User: The target is a DUF4314 domain-containing protein from Betaproteobacteria: MSKTARITGQVEYREGDGPGLPIRPGLVEYEESDEDVTVSWEDGDYRGSAAMPRSEWQRFLSSRDIELLD

The starting binder is a nanobody: QVQLVESGGGLVQAGGSLRLSCAASGFTVTSGDMHWYRQAPGKEREWVAAIFGGSGSTHYADSVKGRFTISRDNAKNTVYLQMNSLKPEDTAVYYCNVDMIDSSGRGSDYWGQGTQVTVSS

Where is the site?

Model: It spans target strand residues including Thr4, Arg6, Leu27, Glu29 and Glu42, and loop residues including Thr8, Pro25, Gly44, Asp65 and Leu69. Numbering runs sequentially along each chain, without an antibody scheme. All structures and outcomes here are computed, and none is confirmed by experiment. Each candidate is built on and compared with the best design so far, the incumbent.

User: What do the binder substitutions Asp99Glu and Ile101Phe do in CDR3?

Model: The starting nanobody cannot be placed reliably, so its contacts are unknown. Lengthening the acid and adding a ring is expected to hurt, and placement stays uncertain.

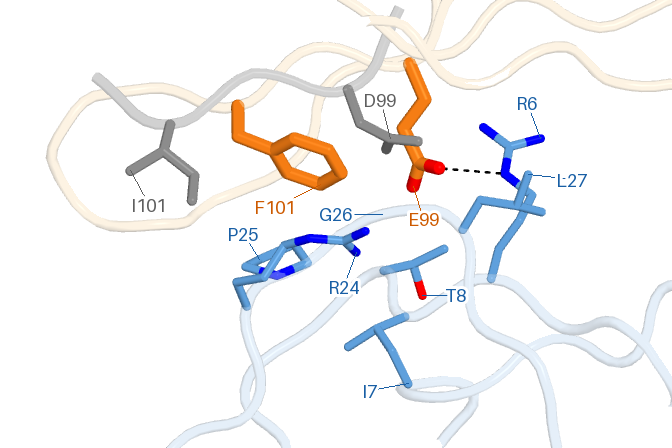
Asp99Glu and Ile101Phe are shown with old side chains gray, new ones orange, and target residues, including Arg6 and Pro25, blue. In every panel, a dashed line is a polar contact in that particular model; a bond that most other predictions lack is treated as absent in the text.

User: And Gly54Tyr in CDR2, with Asp99Asn and Asp109His in CDR3?

Model: This candidate, which adds bulk and removes negative charge, underperforms in silico. No dependable structure explains why.

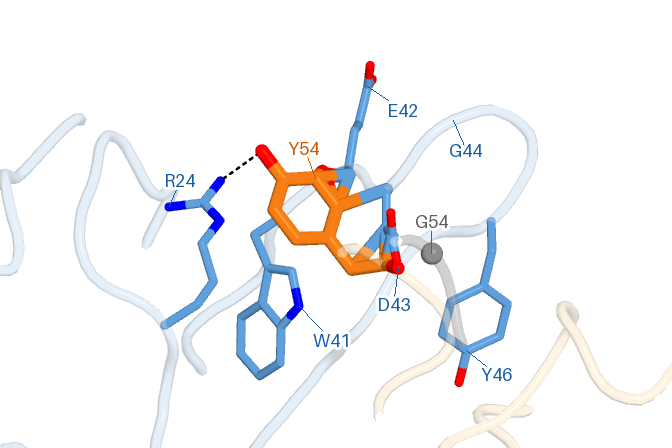
Gly54Tyr appears with target Trp41 and Glu42, the old binder overlaid on the new pose.

User: What about Asp33Ile, Phe52Tyr and Asn97Asp, one in each CDR?

Model: The modelled interface deteriorates, still without a settled orientation.

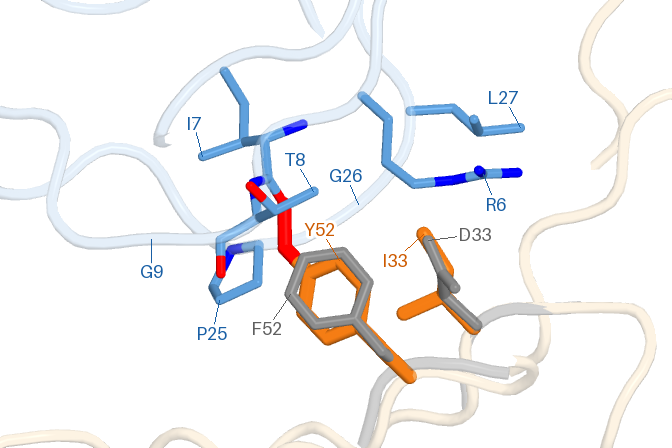
Phe52Tyr and Asp33Ile appear with target Arg6 and Leu27, the old binder overlaid.

User: Asp33Trp with Gly54Asn?

Model: Enlarging both residues is expected to hurt. Their partners remain unknown.

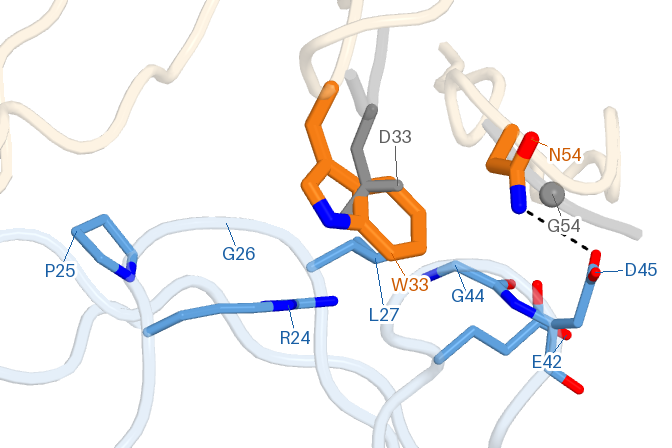
Asp33Trp and Gly54Asn are drawn with target Leu27 and Glu42.

User: How about Phe52Asp, Asp99Gln and Gly107Tyr?

Model: CDR2 trades a ring for an acid while CDR3 loses an acid and gains a ring. The prediction is essentially unchanged, and the start remains the incumbent.

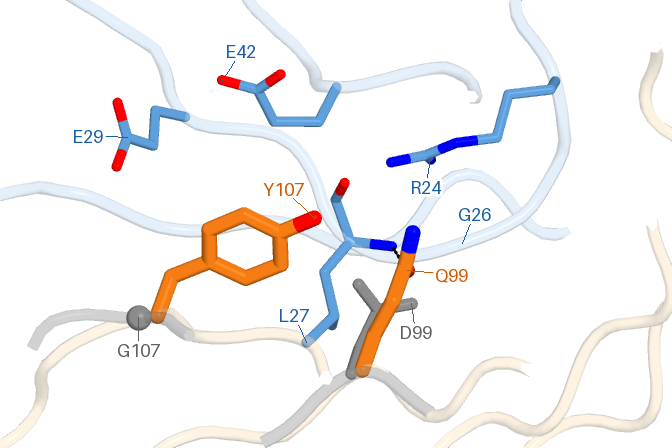
Asp99Gln and Gly107Tyr appear with target Arg24 and Leu27, the old binder overlaid.

User: Asp33His, Phe52Tyr and Ser55Asn?

Model: These changes to CDR1 and CDR2 underperform in silico, again without interpretable contacts.

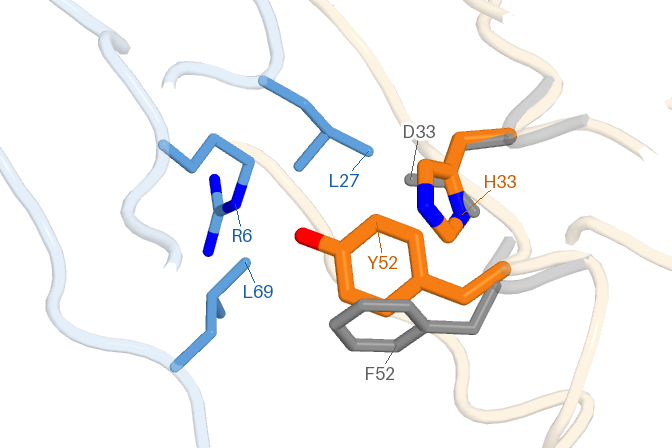
Phe52Tyr and Asp33His appear with target Arg6, Leu27 and Leu69, the old binder overlaid.

User: And Phe52Tyr with Gly54Ala and Ile101Glu?

Model: The modelled interface deteriorates, with placement unresolved. Phe52Tyr recurs in these setbacks but never alone, so it cannot be singled out.

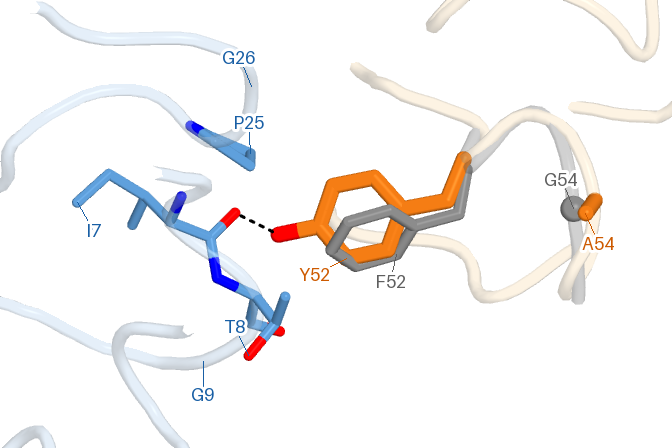
Phe52Tyr and Gly54Ala appear with target Thr8 and Pro25, the old binder overlaid.

User: What about Phe52Gln, Gly54Ser and Asp99Met?

Model: None of the old residues has a known partner. The modelled interface improves greatly, and this candidate becomes the incumbent. The nanobody now has a defined position: its Gln52 rests against target Leu27, Ser54 grazes target Gly44, and Met99 lies against target Thr8 and Pro25. Flexible, nonpolar methionine plausibly suits that patch better than the polar Asp, Glu, Asn or Gln, although the substitutions share the credit.

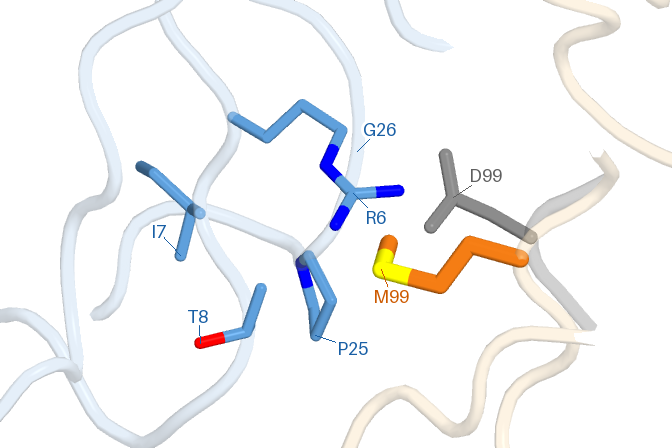
Asp99Met appears with target Thr8 and Pro25, the old binder overlaid.

User: What do His35Tyr, His59Tyr and Ile101Val do?

Model: His35 in CDR1 contacts target Arg6, His59 in CDR2 meets target Leu27 and Glu29, and Ile101 touches target Pro25. The candidate outperforms the incumbent in silico and replaces it.

Tyr35 now reaches target Leu27 and Leu69 as well, Tyr59 adds target Thr4, and Val101 keeps the proline contact. Binder Ala50 meets target Leu27 and Gln52 hydrogen-bonds to the backbone of target Glu42, though Met99 loses target Thr8. The larger rings may cover the strand surface more fully.

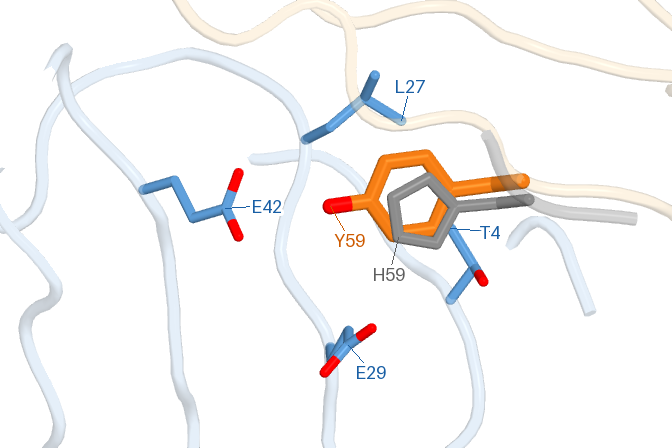
His59Tyr is drawn with target Thr4, Leu27 and Glu29.

User: How do Gln52Trp, Met99Phe and Arg106Glu fare?

Model: Gln52 has that backbone bond, Met99 lies against target Arg6 and Pro25, and Arg106 in CDR3 forms a salt bridge with target Asp65. The set is expected to hurt badly.

Trp52 spreads over target Leu27, Glu29, Trp41 and Glu42, and Phe99 adds target Thr8. However, Glu106 has no stable partner, and binder Gly107 loses its backbone hydrogen bond with target Thr8. Extra packing apparently cannot make up for the lost polar interactions.

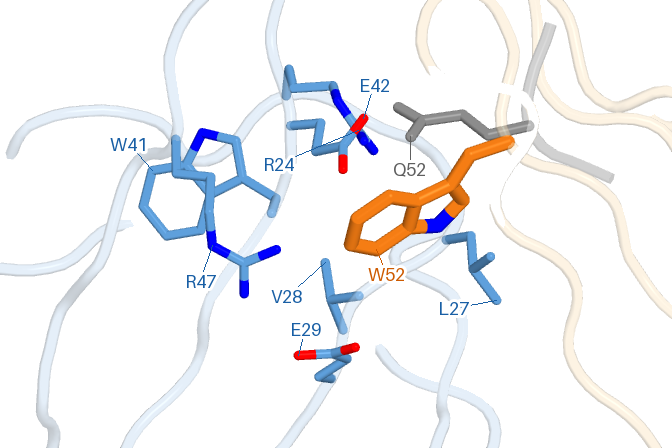
Gln52Trp is drawn with target Leu27, Glu29, Trp41 and Glu42.

User: And Ser57Asp with Arg106Lys?

Model: Ser57 in CDR2 hydrogen-bonds to target Glu42, while Arg106 pairs with target Asp65. The modelled interface deteriorates. Asp57 puts a negative charge beside target Glu42, and binder Gln52 exchanges its backbone bond for contact with target Leu27. Lys106 only brushes target Thr8, so keeping the charge does not preserve the bridge here. Repulsion and the missing bridge may both contribute.

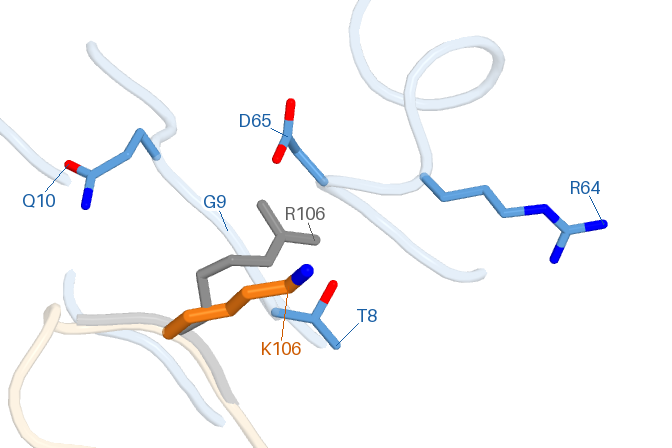
Arg106Lys is drawn with target Thr8 and Asp65.

User: What about Tyr35Pro, Gly105Phe and Gly107Pro?

Model: Tyr35 covers target Arg6, Leu27 and Leu69, Gly105 grazes target Pro25, and Gly107 bonds backbone to backbone with target Thr8. This candidate underperforms severely in silico.

Phe105 gains a backbone hydrogen bond to target Gln10 and lies along target Pro22 to Pro25, and binder Asn97 bonds to target Arg6. But Pro35 hardly reaches that arginine, and Pro107 simply rests on target Pro25. The Arg106 bridge disappears, as does contact between framework Trp47 and target Asp70. Proline lacks an amide hydrogen and restricts the backbone, which probably disrupts the pairing.

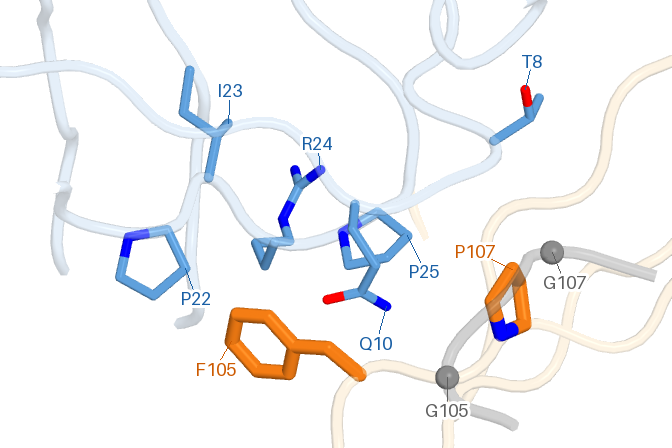
Gly105Phe and Gly107Pro are drawn with target Thr8, Gln10 and Pro25.

User: Ser55Arg, Tyr59Phe and Arg106Tyr?

Model: Ser55 hydrogen-bonds to target Glu42, Tyr59 covers target Thr4, Leu27 and Glu29, and Arg106 bridges to target Asp65. The modelled interface holds about level, so the incumbent stays.

Phe59 keeps the same partners, suggesting the hydroxyl is dispensable. Arg55 forms salt bridges with target Glu42 and Asp45 and bonds to the backbone of target Gly44, while Tyr106 leans on target Gly9 and Gln10. The new bridges may offset the lost one.

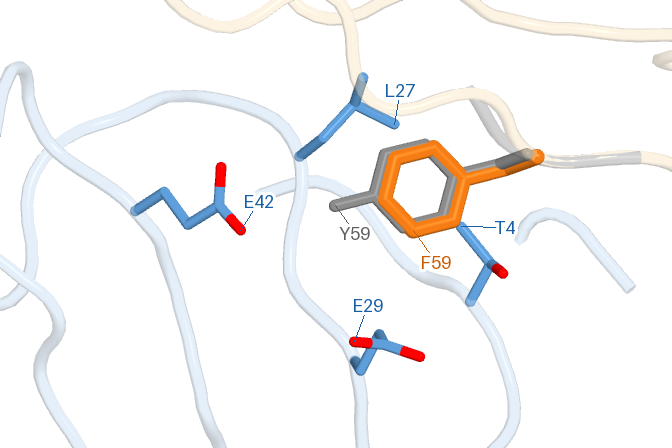
Tyr59Phe is drawn with target Thr4, Leu27 and Glu29.

User: How about Gly53Ser in CDR2 and Ser104Arg in CDR3?

Model: Neither old residue touches the target consistently. The pair is expected to help and is carried forward. Ser53 still has no partner, Arg104 just brushes target Gln10, and binder Gln52 regains target Leu27. These contacts do little to explain the gain.

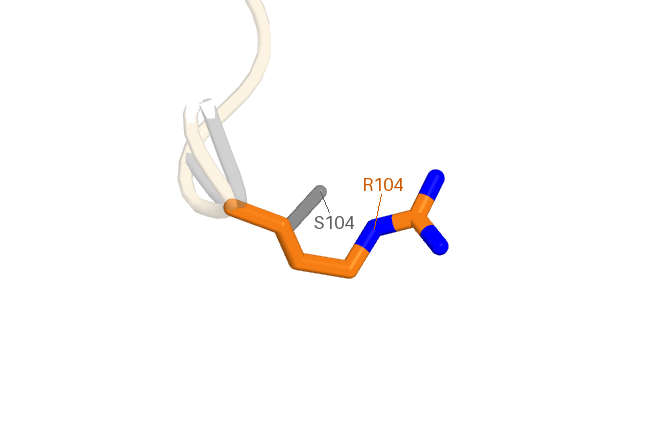
Ser104Arg is shown with no target residue near enough to draw.

User: What do Ser55Arg, Gly105Gln and Asp109Gly do?

Model: Ser55 bonds to target Glu42, Gly105 skims target Pro25, and Asp109 forms a salt bridge with target Arg6. The modelled interface deteriorates sharply, and the nanobody can no longer be placed reliably. Since Ser55Arg is tolerated in another combination, the lost bridge is a reasonable suspect, though Gly105Gln may also matter.

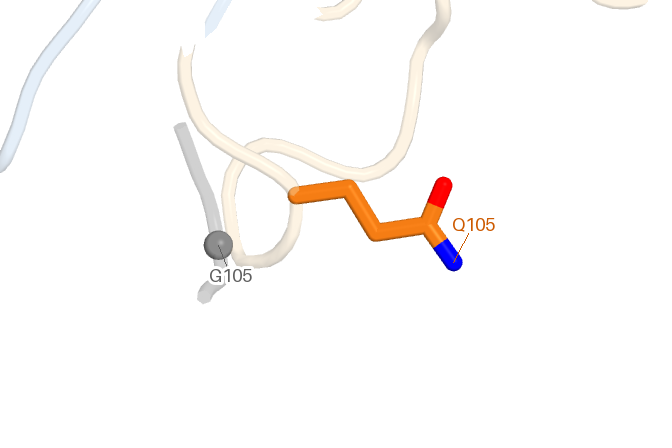
Gly105Gln is laid onto the earlier pose, with no target residue near enough to draw.

User: And Ser57Thr with Tyr59His?

Model: Ser57 bonds to target Glu42, and Tyr59 lies across target Thr4, Leu27 and Glu29. The candidate underperforms in silico. His59 keeps those neighbours and binder Met99 adds target Gly26, but Thr57 only grazes target Glu42. Threonine's methyl group may disturb the hydrogen bond, and the smaller histidine may pack less well.

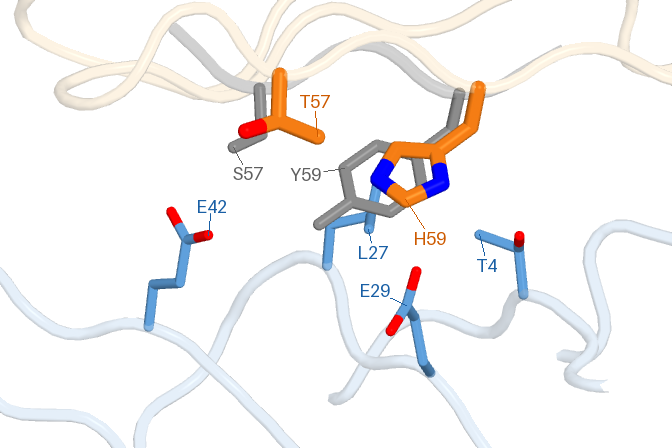
Tyr59His and Ser57Thr are drawn with target Leu27, Glu29 and Glu42.

User: Asp33Thr with Tyr59Lys?

Model: Asp33 touches target Leu27 and hydrogen-bonds to its backbone, while Tyr59 covers the patch just described. The pair is expected to hurt.

Thr33 loses steady contact, and Lys59 gains a salt bridge with target Glu29 but leaves target Thr4. Binder Tyr35 loses target Leu27, and Ser54 its bond to target Gly44. Meanwhile, binder Asn97 bonds to target Arg6, and Met99 adds target Thr8 and Gly26. The gains seem insufficient to replace the ring and backbone bonds.

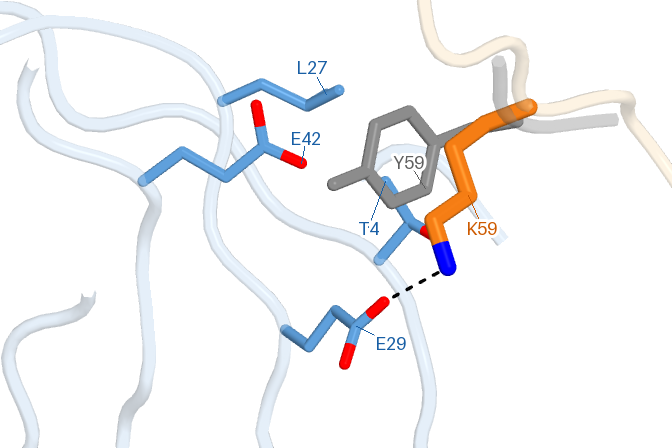
Tyr59Lys is drawn with target Thr4, Leu27 and Glu29.

User: What about Asp33Ser and Asp109Ile?

Model: These aspartates hold the target's Leu27 backbone and Arg6 side chain, respectively. The candidate underperforms by a wide margin in silico and has no dependable orientation. Both acids may be anchors, but their effects cannot be separated.

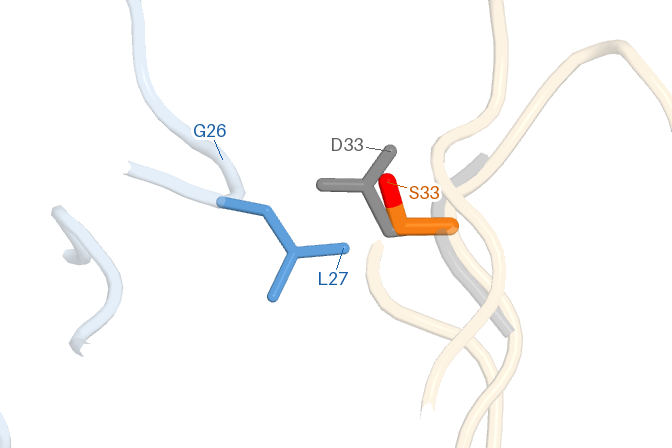
Asp33Ser is laid onto the earlier pose with target Gly26 and Leu27.

User: And Gly107Ala with Asp109His?

Model: Gly107 pairs with the backbone of target Thr8, and Asp109 with the charge of target Arg6. The substitutions are expected to hurt greatly, and placement again becomes uncertain. Histidine removes the negative charge, while alanine may disfavor a backbone shape that glycine allows.

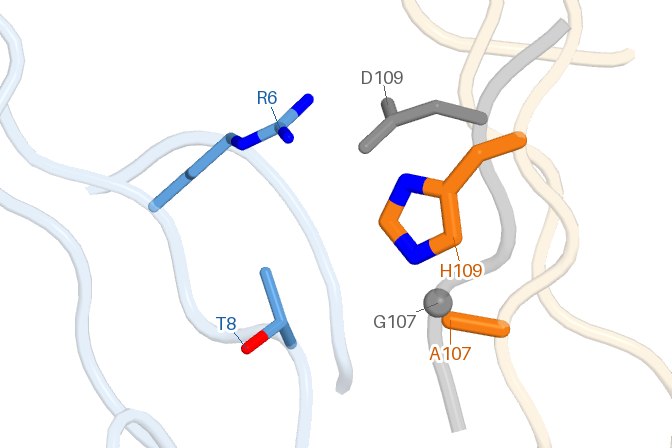
Asp109His and Gly107Ala are laid onto the earlier pose with target Arg6 and Thr8.

User: Which design is best overall?

Model: The incumbent carrying His35Tyr, Phe52Gln, Gly53Ser, Gly54Ser, His59Tyr, Asp99Met, Ile101Val and Ser104Arg far outperforms the start in silico, with a confidently predicted interface. Its sequence is: QVQLVESGGGLVQAGGSLRLSCAASGFTVTSGDMYWYRQAPGKEREWVAAIQSSSGSTYYADSVKGRFTISRDNAKNTVYLQMNSLKPEDTAVYYCNVMMVDSRGRGSDYWGQGTQVTVSS

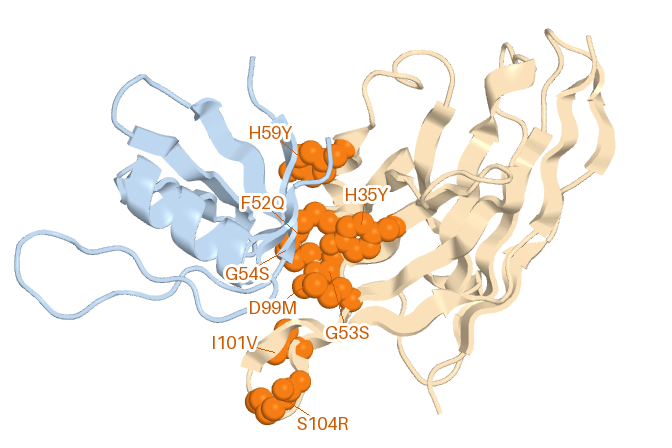
The whole complex shows the target pale blue, the binder pale orange, and side chains that differ from the start as orange spheres.

User: What does this target want from a binder?

Model: The predictions favor a packed centre with polar anchors around it, though no substitution is tested alone. Binder Tyr35, Ala50, Gln52 and Tyr59 surround target Leu27, and phenylalanine also looks acceptable at 59. Nonpolar Met99 and Val101 cover target Pro25, while framework Trp47 meets target Thr4 and Leu69.

In CDR3, they favor Asp109 opposite target Arg6, Arg106 opposite target Asp65, and Gly107 for backbone pairing with target Thr8. Elsewhere, short hydrogen-bonding side chains suit the site: Asp33 for the backbone of target Leu27, Ser54 for that of target Gly44, and Ser55 and Ser57 for target Glu42.

They disfavor combinations that remove binder Asp33 or Asp109, put acids at 57 or 106 facing the target's own acids, introduce proline at 35 and 107, or add bulky rings at the expense of backbone hydrogen bonds.